Q: How does a binder grip a site where exposed hydrophobic side chains, at the meeting of helices and a strand, lie among charged and polar groups? It has to cover the greasy surface without stranding those groups away from water. The target is a putative PIN family toxin from a Bacteroidota toxin-antitoxin system.

Its sequence is: MENRVVIDTNVMISFLIGKRLRRLKDKLSDSSIKLVVTDQLIKEFRIVTARPKFKKYFNKPDVDEFIKLISIIGLFYHVHDEPNVCRDPKDNFLLSLSEAGNADFLVTGDKDLLELNEYKGTNIILPSEFERLL

The starting minibinder, 87 residues long, is: NERILTIRIKEKNKSPAIKIAVKLAKRIISNAKEITDPEFSYKRFVEAAKDFIEEIKAEPKKYKGLKIHLSYKFKGKKEIFEVDINN

Predicted structure:
């Protein structure tokens, strides 16, 4: 089975800054990893990467190229309902997306999500644990 | 009432770029099949296929010898995206 993965925005940014982008792109292109996304996550990623504190790490063509790749190969889902599992609605949104996309992994540094360990078949893991899949 | 997705690929070259493009074309079709809601599936297909075919058309030397046809039919609507870099 291919690995279906939700990656939170902060983790995705850290991969791009840390030069792990090529390995991630290779895994996405050969279908060994399928990125589960929604339009809201793509919009969030574009907004965050445009902030002044991140402009020194990103040029606009690289961000645009990556978003174009995701638009071609990403598994897009609607998120209609949010569970009331975590205090932070952002965390509940990621759980809902993970369920909608039947994600094998949700990759995050968020302690509240990591304390769940698992949600409806989705394993919640650290970015360092996900890097071993790259 | 049923959605019909078609992919046809011909390749004269086996370059790394062409191999990746063939995999991406197949991924567009399989992703559209995995989405349960056919109207959302149709929308995602159109957006992905348009961008993909435009990228190939923009680099004819890179994709020389590649011919791709992608189509999606649903409820009497049909979208076709195709490219032939064989001329």
């Amino acid at each position: 089975m291919e690995n279906r993965v939700v990656i939170d925005t902060n983790v995705m940014i850290s991969f791009l800054i840390g030069k792990r982008l090529r390995r991630l792109k290779d895994k996405l292109s050969d279908s060994s990893i399928k990125l589960v996304v929604t339009d809201q996550l793509i919009k969030e990623f574009r907004i965050v990467t445009a902030r002044p504190k991140f402009k020194k790490y990103f040029n606009k063509p690289d961000v645009d190229e990556f978003i174009k790749l995701i638009s071609i190969i990403g598994l897009f889902y609607h998120v209609h309902d949010e569970p009331n599992v975590c205090r932070d609605p952002k965390d509940n949104f990621l759980l809902s997306l993970s369920e909608a996309g039947n994600a094998d992994f949700l990759v995050t540094g968020d302690k509240d999500l990591l304390e769940l360990n698992e949600y409806k078949g989705t394993n919640i893991i650290l970015p360092s644990e996900f890097e071993r899949l790259l | 009432n049923e959605r019909i997705l078609t992919i046809r690929i011909k390749e004269k070259n086996k370059s790394p770029a062409i191999k990746i493009a063939v995999k991406l074309a197949k991924r567009i079709i399989s992703n559209a099949k995995e989405i349960t809601d056919p109207e959302f599936s149709y929308k995602r297909f159109v957006e992905a296929a348009k961008d993909f075919i435009e990228e190939i058309k923009a680099e004819p030397k890179k994709y020389k010898g590649l011919k791709i046809h992608l189509s999606y039919k649903f409820k009497g609507k049909k979208e076709i995206f195709e490219v032939d870099i064989n001329n």

A: The binder faces that site with two helices. Each mutant is made from, and compared with, the best design so far, called the reference. All structures and binding effects here are computed rather than measured, so they may be mistaken.

Q: In the binder's second helix, F40 rests against target F76, Y77 and H78. Does F40T make a better binder?

A: No, it is predicted to be a poorer one, so the start remains the reference. The mutant cannot be placed reliably on the target, but threonine is probably too small to cover what the ring covers.

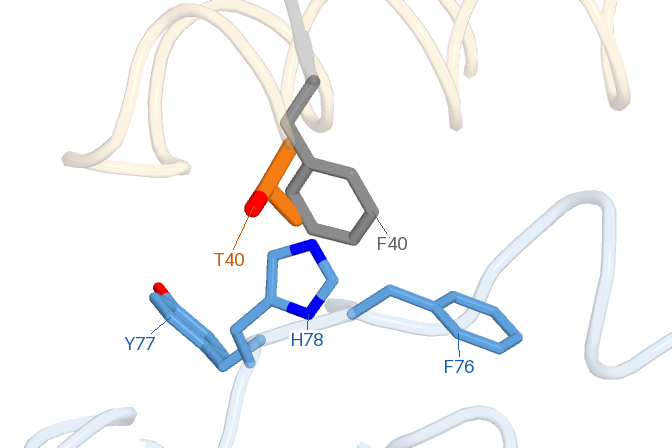
F40T is shown with the old side chain in gray, the new one in orange, and target F76, Y77 and H78 in blue. Dashes in these pictures mark polar contacts in a single prediction; the text follows the consensus of the predictions, so the two can differ.

Q: Along the same helix, R44 hydrogen-bonds to the backbone of target S71 and leans on target F76. Is R44I stronger or weaker?

A: Weaker, by prediction, and R44 stays. No dependable bound arrangement emerges. Isoleucine lacks arginine's reach and its side chain cannot donate a hydrogen bond, which may explain the loss.

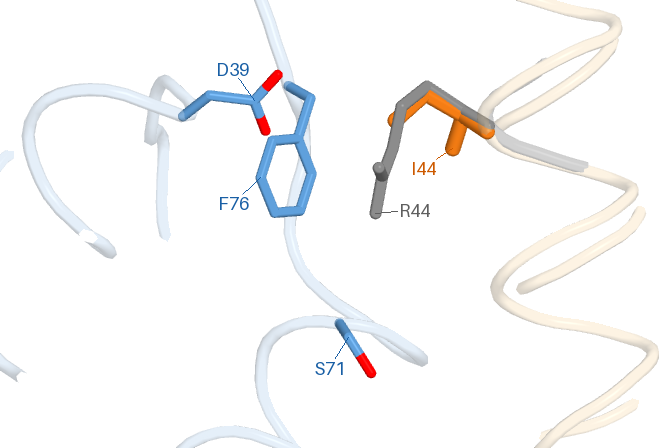
R44I is overlaid on the earlier design's pose, beside target D39, S71 and F76.

Q: L24, in the binder's first helix, only grazes target I73. Does L24Y hold on any differently?

A: Yes, it is predicted to hold far better, and it becomes the reference. Y24 lies against target S29, L69, I72 and I73 and hydrogen-bonds to that serine. Elsewhere, binder F52 meets target I72, and binder E55 forms a salt bridge with target K68. The larger ring probably fills space that leucine leaves open.

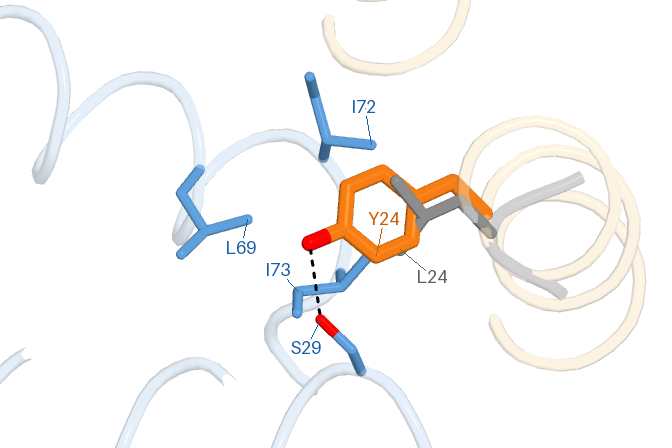
L24Y is shown with target S29, L69, I72 and I73.

Q: A turn earlier in that helix, I20 just brushes target S29. Is I20L deleterious?

A: No, it is computed to be neutral, and I20 is kept. Leucine sits more fully against target S29, but extra hydrocarbon contact with a small polar residue presumably offers little.

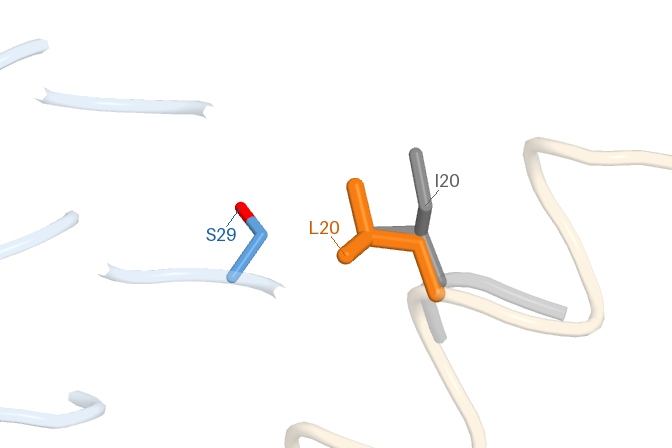
I20L is shown beside target S29.

Q: E34, also in the first helix, makes a salt bridge with target R4 and a hydrogen bond with target Y77. Is the E34D mutant a better binder than the reference?

A: No, the prediction is a far poorer binder, and the edit is dropped. Its placement is uncertain. Aspartate keeps the charge but is one carbon shorter, so it may fail to reach those partners.

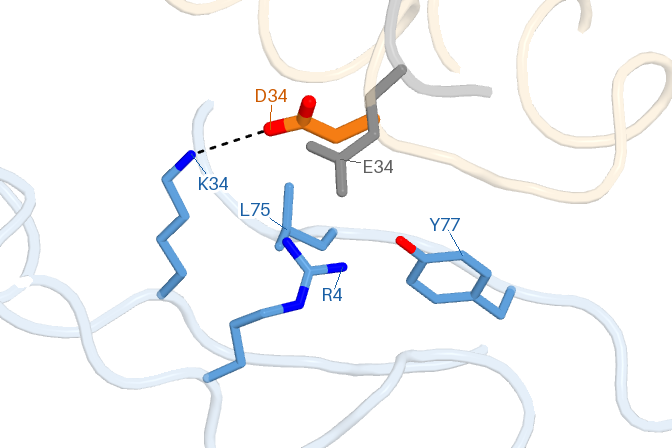
E34D is shown with target R4, K34, L75 and Y77.

Q: Binder F40 still lies on target F76, Y77 and H78. Which describes F40L, stronger or weaker?

A: Much weaker in the prediction, so F40 remains. There is no trustworthy pose from which to read contacts, though the result suggests that hydrophobicity alone is not enough here.

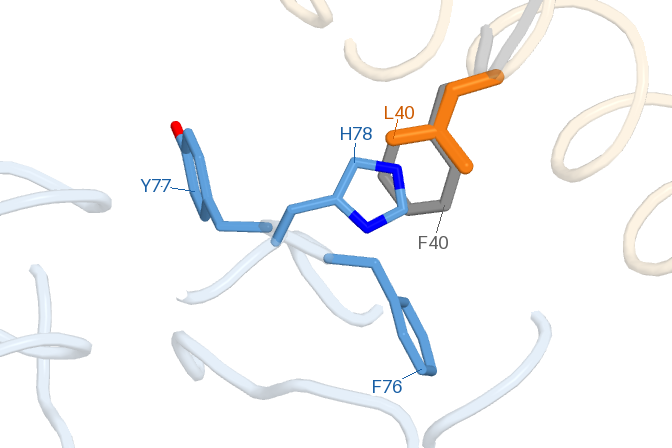
L40 of the F40L mutant is overlaid on the earlier design's pose, near target F76, Y77 and H78.

Q: R27, in the binder's first helix, hydrogen-bonds to target S31 and the backbone of target L28 and I73, while also packing against S31 and I73. Does R27W change the hold?

A: Yes, the mutant is expected to lose much of its hold and is set aside. How it would sit is unresolved. Tryptophan cannot reproduce arginine's spread of hydrogen bonds, and its rigid rings may not fit.

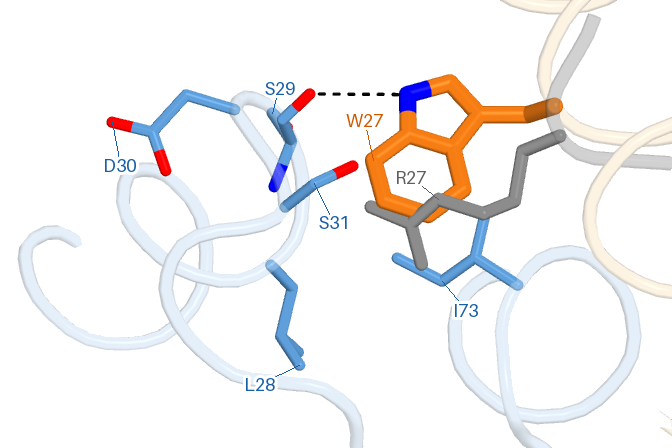
R27W is shown with target L28, S29, D30, S31 and I73.

Q: Take that same arginine, with its hydrogen bonds to target L28, S31 and I73. Is R27I deleterious?

A: No, it is predicted to be highly advantageous, making L24Y+R27I the reference. I27 nestles against target S29 and I73. Binder N31 gains a hydrogen bond to target K34, while binder Y24 loses its bond to target S29. A compact hydrophobe apparently suits this spot, perhaps because arginine's hydrogen bonds poorly repay the cost of taking its charge out of water.

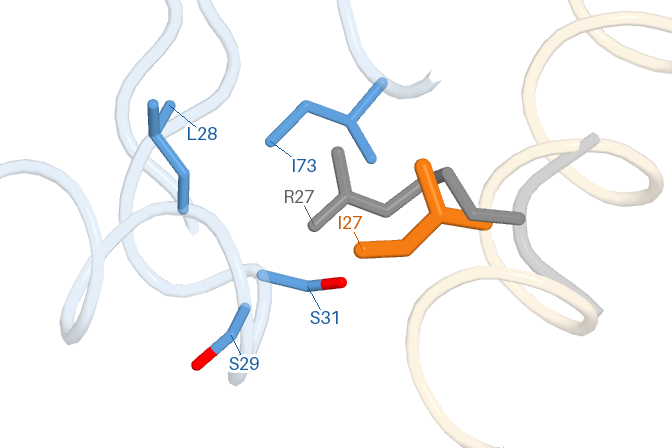
R27I is shown with target L28, S29, S31 and I73.

Q: Does F40M, replacing the binder's ring on target F76, Y77 and H78, give a better binder?

A: No, a far poorer one is predicted, and the reference stands. Methionine touches the same residues, and binder E34 now lies near the like charge of target E2. That repulsion may contribute, but the contacts do not fully explain the drop. With threonine and leucine also losing, the flat aromatic ring seems to matter.

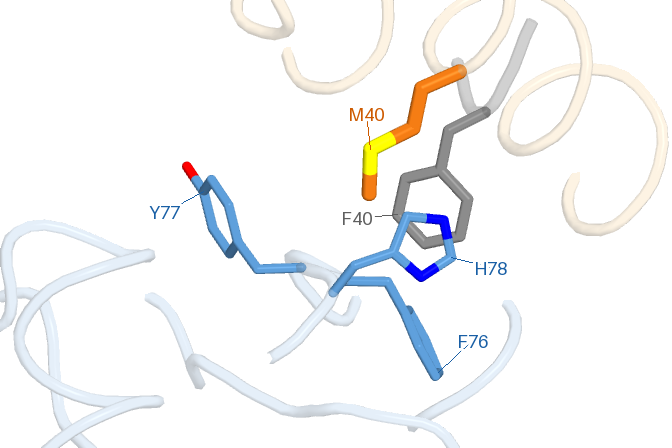
F40M is shown against target F76, Y77 and H78.

Q: D51, in the binder's second helix, contacts target K68 and I72 and hydrogen-bonds to target S71. Is D51L stronger or weaker?

A: Stronger, as modelled, so the reference is now L24Y+R27I+D51L. Leucine keeps only the packing on target I72. A nonpolar neighbor probably suits that isoleucine well enough to outweigh the lost hydrogen bond.

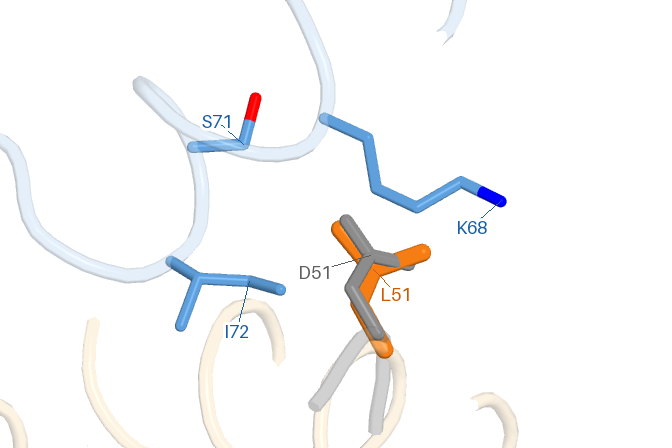
D51L is shown with target K68, S71 and I72.

Q: S30, in the binder's first helix, scarcely reaches target K34. With S30R swapped in, is the hold any different?

A: Not really. The predicted hold is about the same, and S30 stays. Arginine only skims target S31. Target K34 gains a salt bridge with binder E34 but loses its hydrogen bond with binder N31, changes that may cancel.

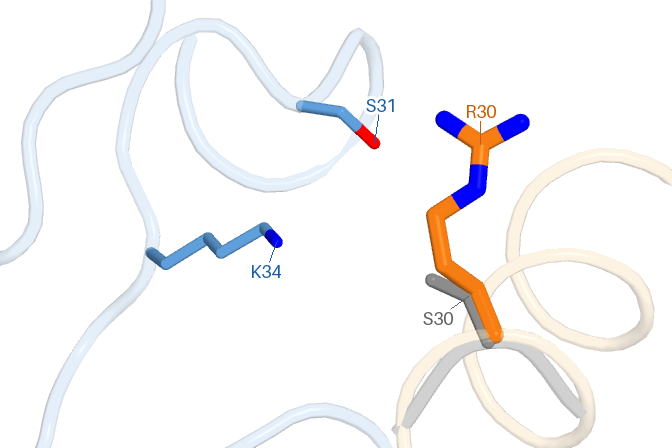
S30R is shown near target S31 and K34.

Q: K23, on the same binder helix, makes glancing contact with target S29. Does K23R harm binding?

A: No, its computed effect is neutral, and it is not carried forward. Arginine lightly touches target S29 and D30, and binder Y24 regains its hydrogen bond to that serine. Exchanging positive side chains at the rim likely changes little.

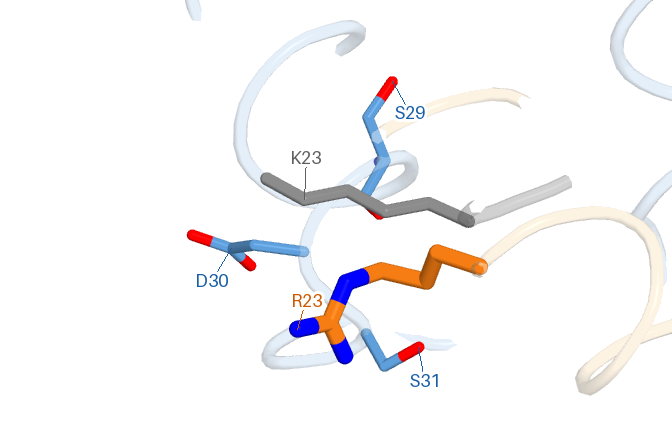
K23R is shown near target S29, D30 and S31.

Q: Binder I27 sits against target S29 and I73. Is the I27L version the better binder?

A: No, it is predicted to be poorer, so I27 is retained. Leucine packs against target I73 alone. Binder Y24 recovers its hydrogen bond to target S29, but binder N31 loses its bond to target K34, and binder E34 its packing on target L75. Since both side chains are compact hydrophobes, isoleucine's branch near the backbone probably gives the closer fit.

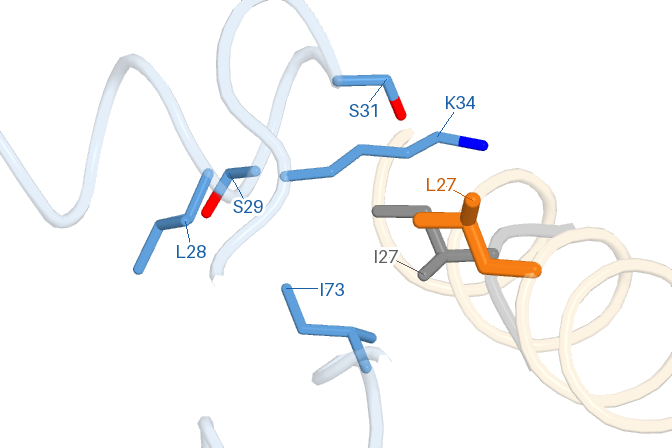
I27L is shown with target L28, S29, S31, K34 and I73.

Q: In the reference, binder E34 pairs with target R4 and rests on target L75. Would E34N be stronger or weaker?

A: Weaker, according to the prediction, and E34 stays. Asparagine makes only faint contact with target R4, K34, L75 and Y77. The salt bridge is gone, although binder Y24 again hydrogen-bonds to target S29. Together with E34D, this suggests that both charge and length count.

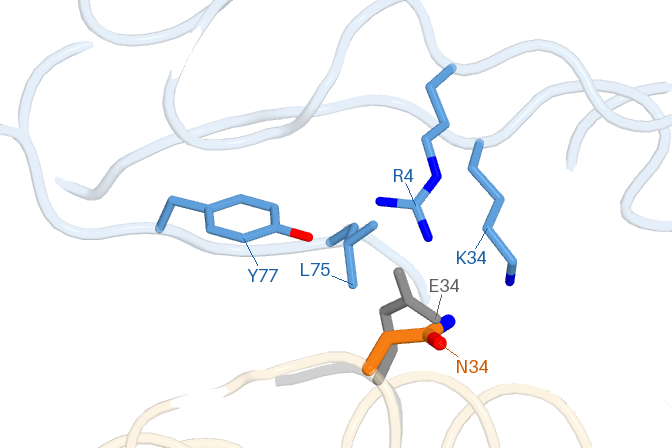
E34N is shown with target R4, K34, L75 and Y77.

Q: A48, in the binder's second helix, lies against target I72. Does A48I alter the grip?

A: Yes, the modelled grip is far weaker, and alanine is kept. Isoleucine still touches target I72, while binder S30 gains a hydrogen bond to target K34 and binder E34 comes near the negative target E2. The extra bulk may shift a closely fitted helix, though the contacts alone do not establish that.

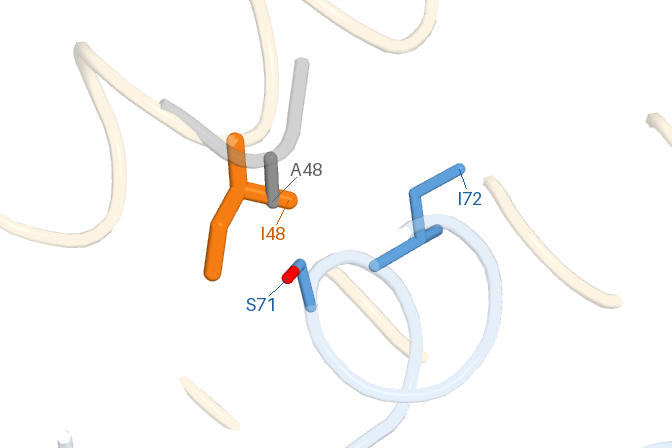
A48I is shown beside target S71 and I72.

Q: I28 meets target I72 from the binder's first helix. Is I28W deleterious?

A: Yes, it is predicted to be severely so, and the reference is unchanged. Tryptophan still contacts target I72, but binder A48 and F52 no longer pack there, and binder E34 comes off target L75. The large side chain probably props the surfaces apart.

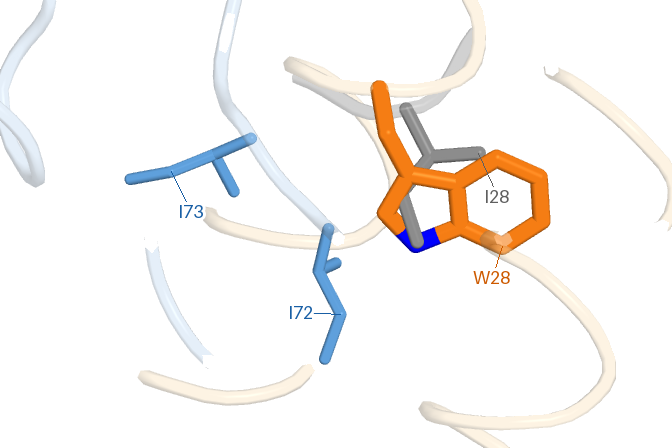
I28W is shown beside target I72 and I73.

Q: Which design comes out best overall?

A: L24Y+R27I+D51L, which is predicted to bind far better than the start and has a confidently modelled interface.

Its sequence is: NERILTIRIKEKNKSPAIKIAVKYAKIIISNAKEITDPEFSYKRFVEAAKLFIEEIKAEPKKYKGLKIHLSYKFKGKKEIFEVDINN

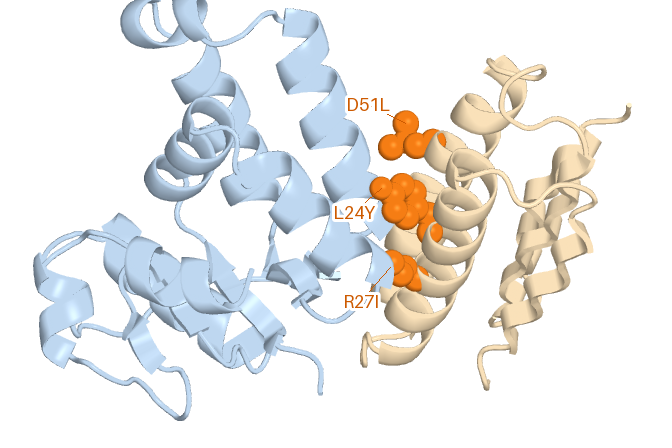
The whole final complex is shown with the target in pale blue, the binder in pale orange and the side chains of L24Y+R27I+D51L as orange spheres.

Q: What does this target want from a binder, then?

A: The predictions favor a closely fitted nonpolar cover over target I72 and I73. On the binder, that means tyrosine at 24, isoleucine at 27 and 28, a small alanine at 48 and leucine at 51, with F52 alongside. They also favor an aromatic ring at binder position 40, against target F76, Y77 and H78.

Around that cover, they favor long charged side chains: binder E34 for target R4, and binder R44 for target D39 and the S71 backbone. Binder N31 hydrogen-bonds to target K34 and the backbone of I73 and G74, and binder E55 pairs with target K68, though no mutant tests either position.

The predictions argue against extra bulk at binder positions 28 and 48, tryptophan or leucine in place of I27, shorter side chains at 34 and 44, and losing the ring at 40. The edits at binder positions 20, 23 and 30 make little computed difference.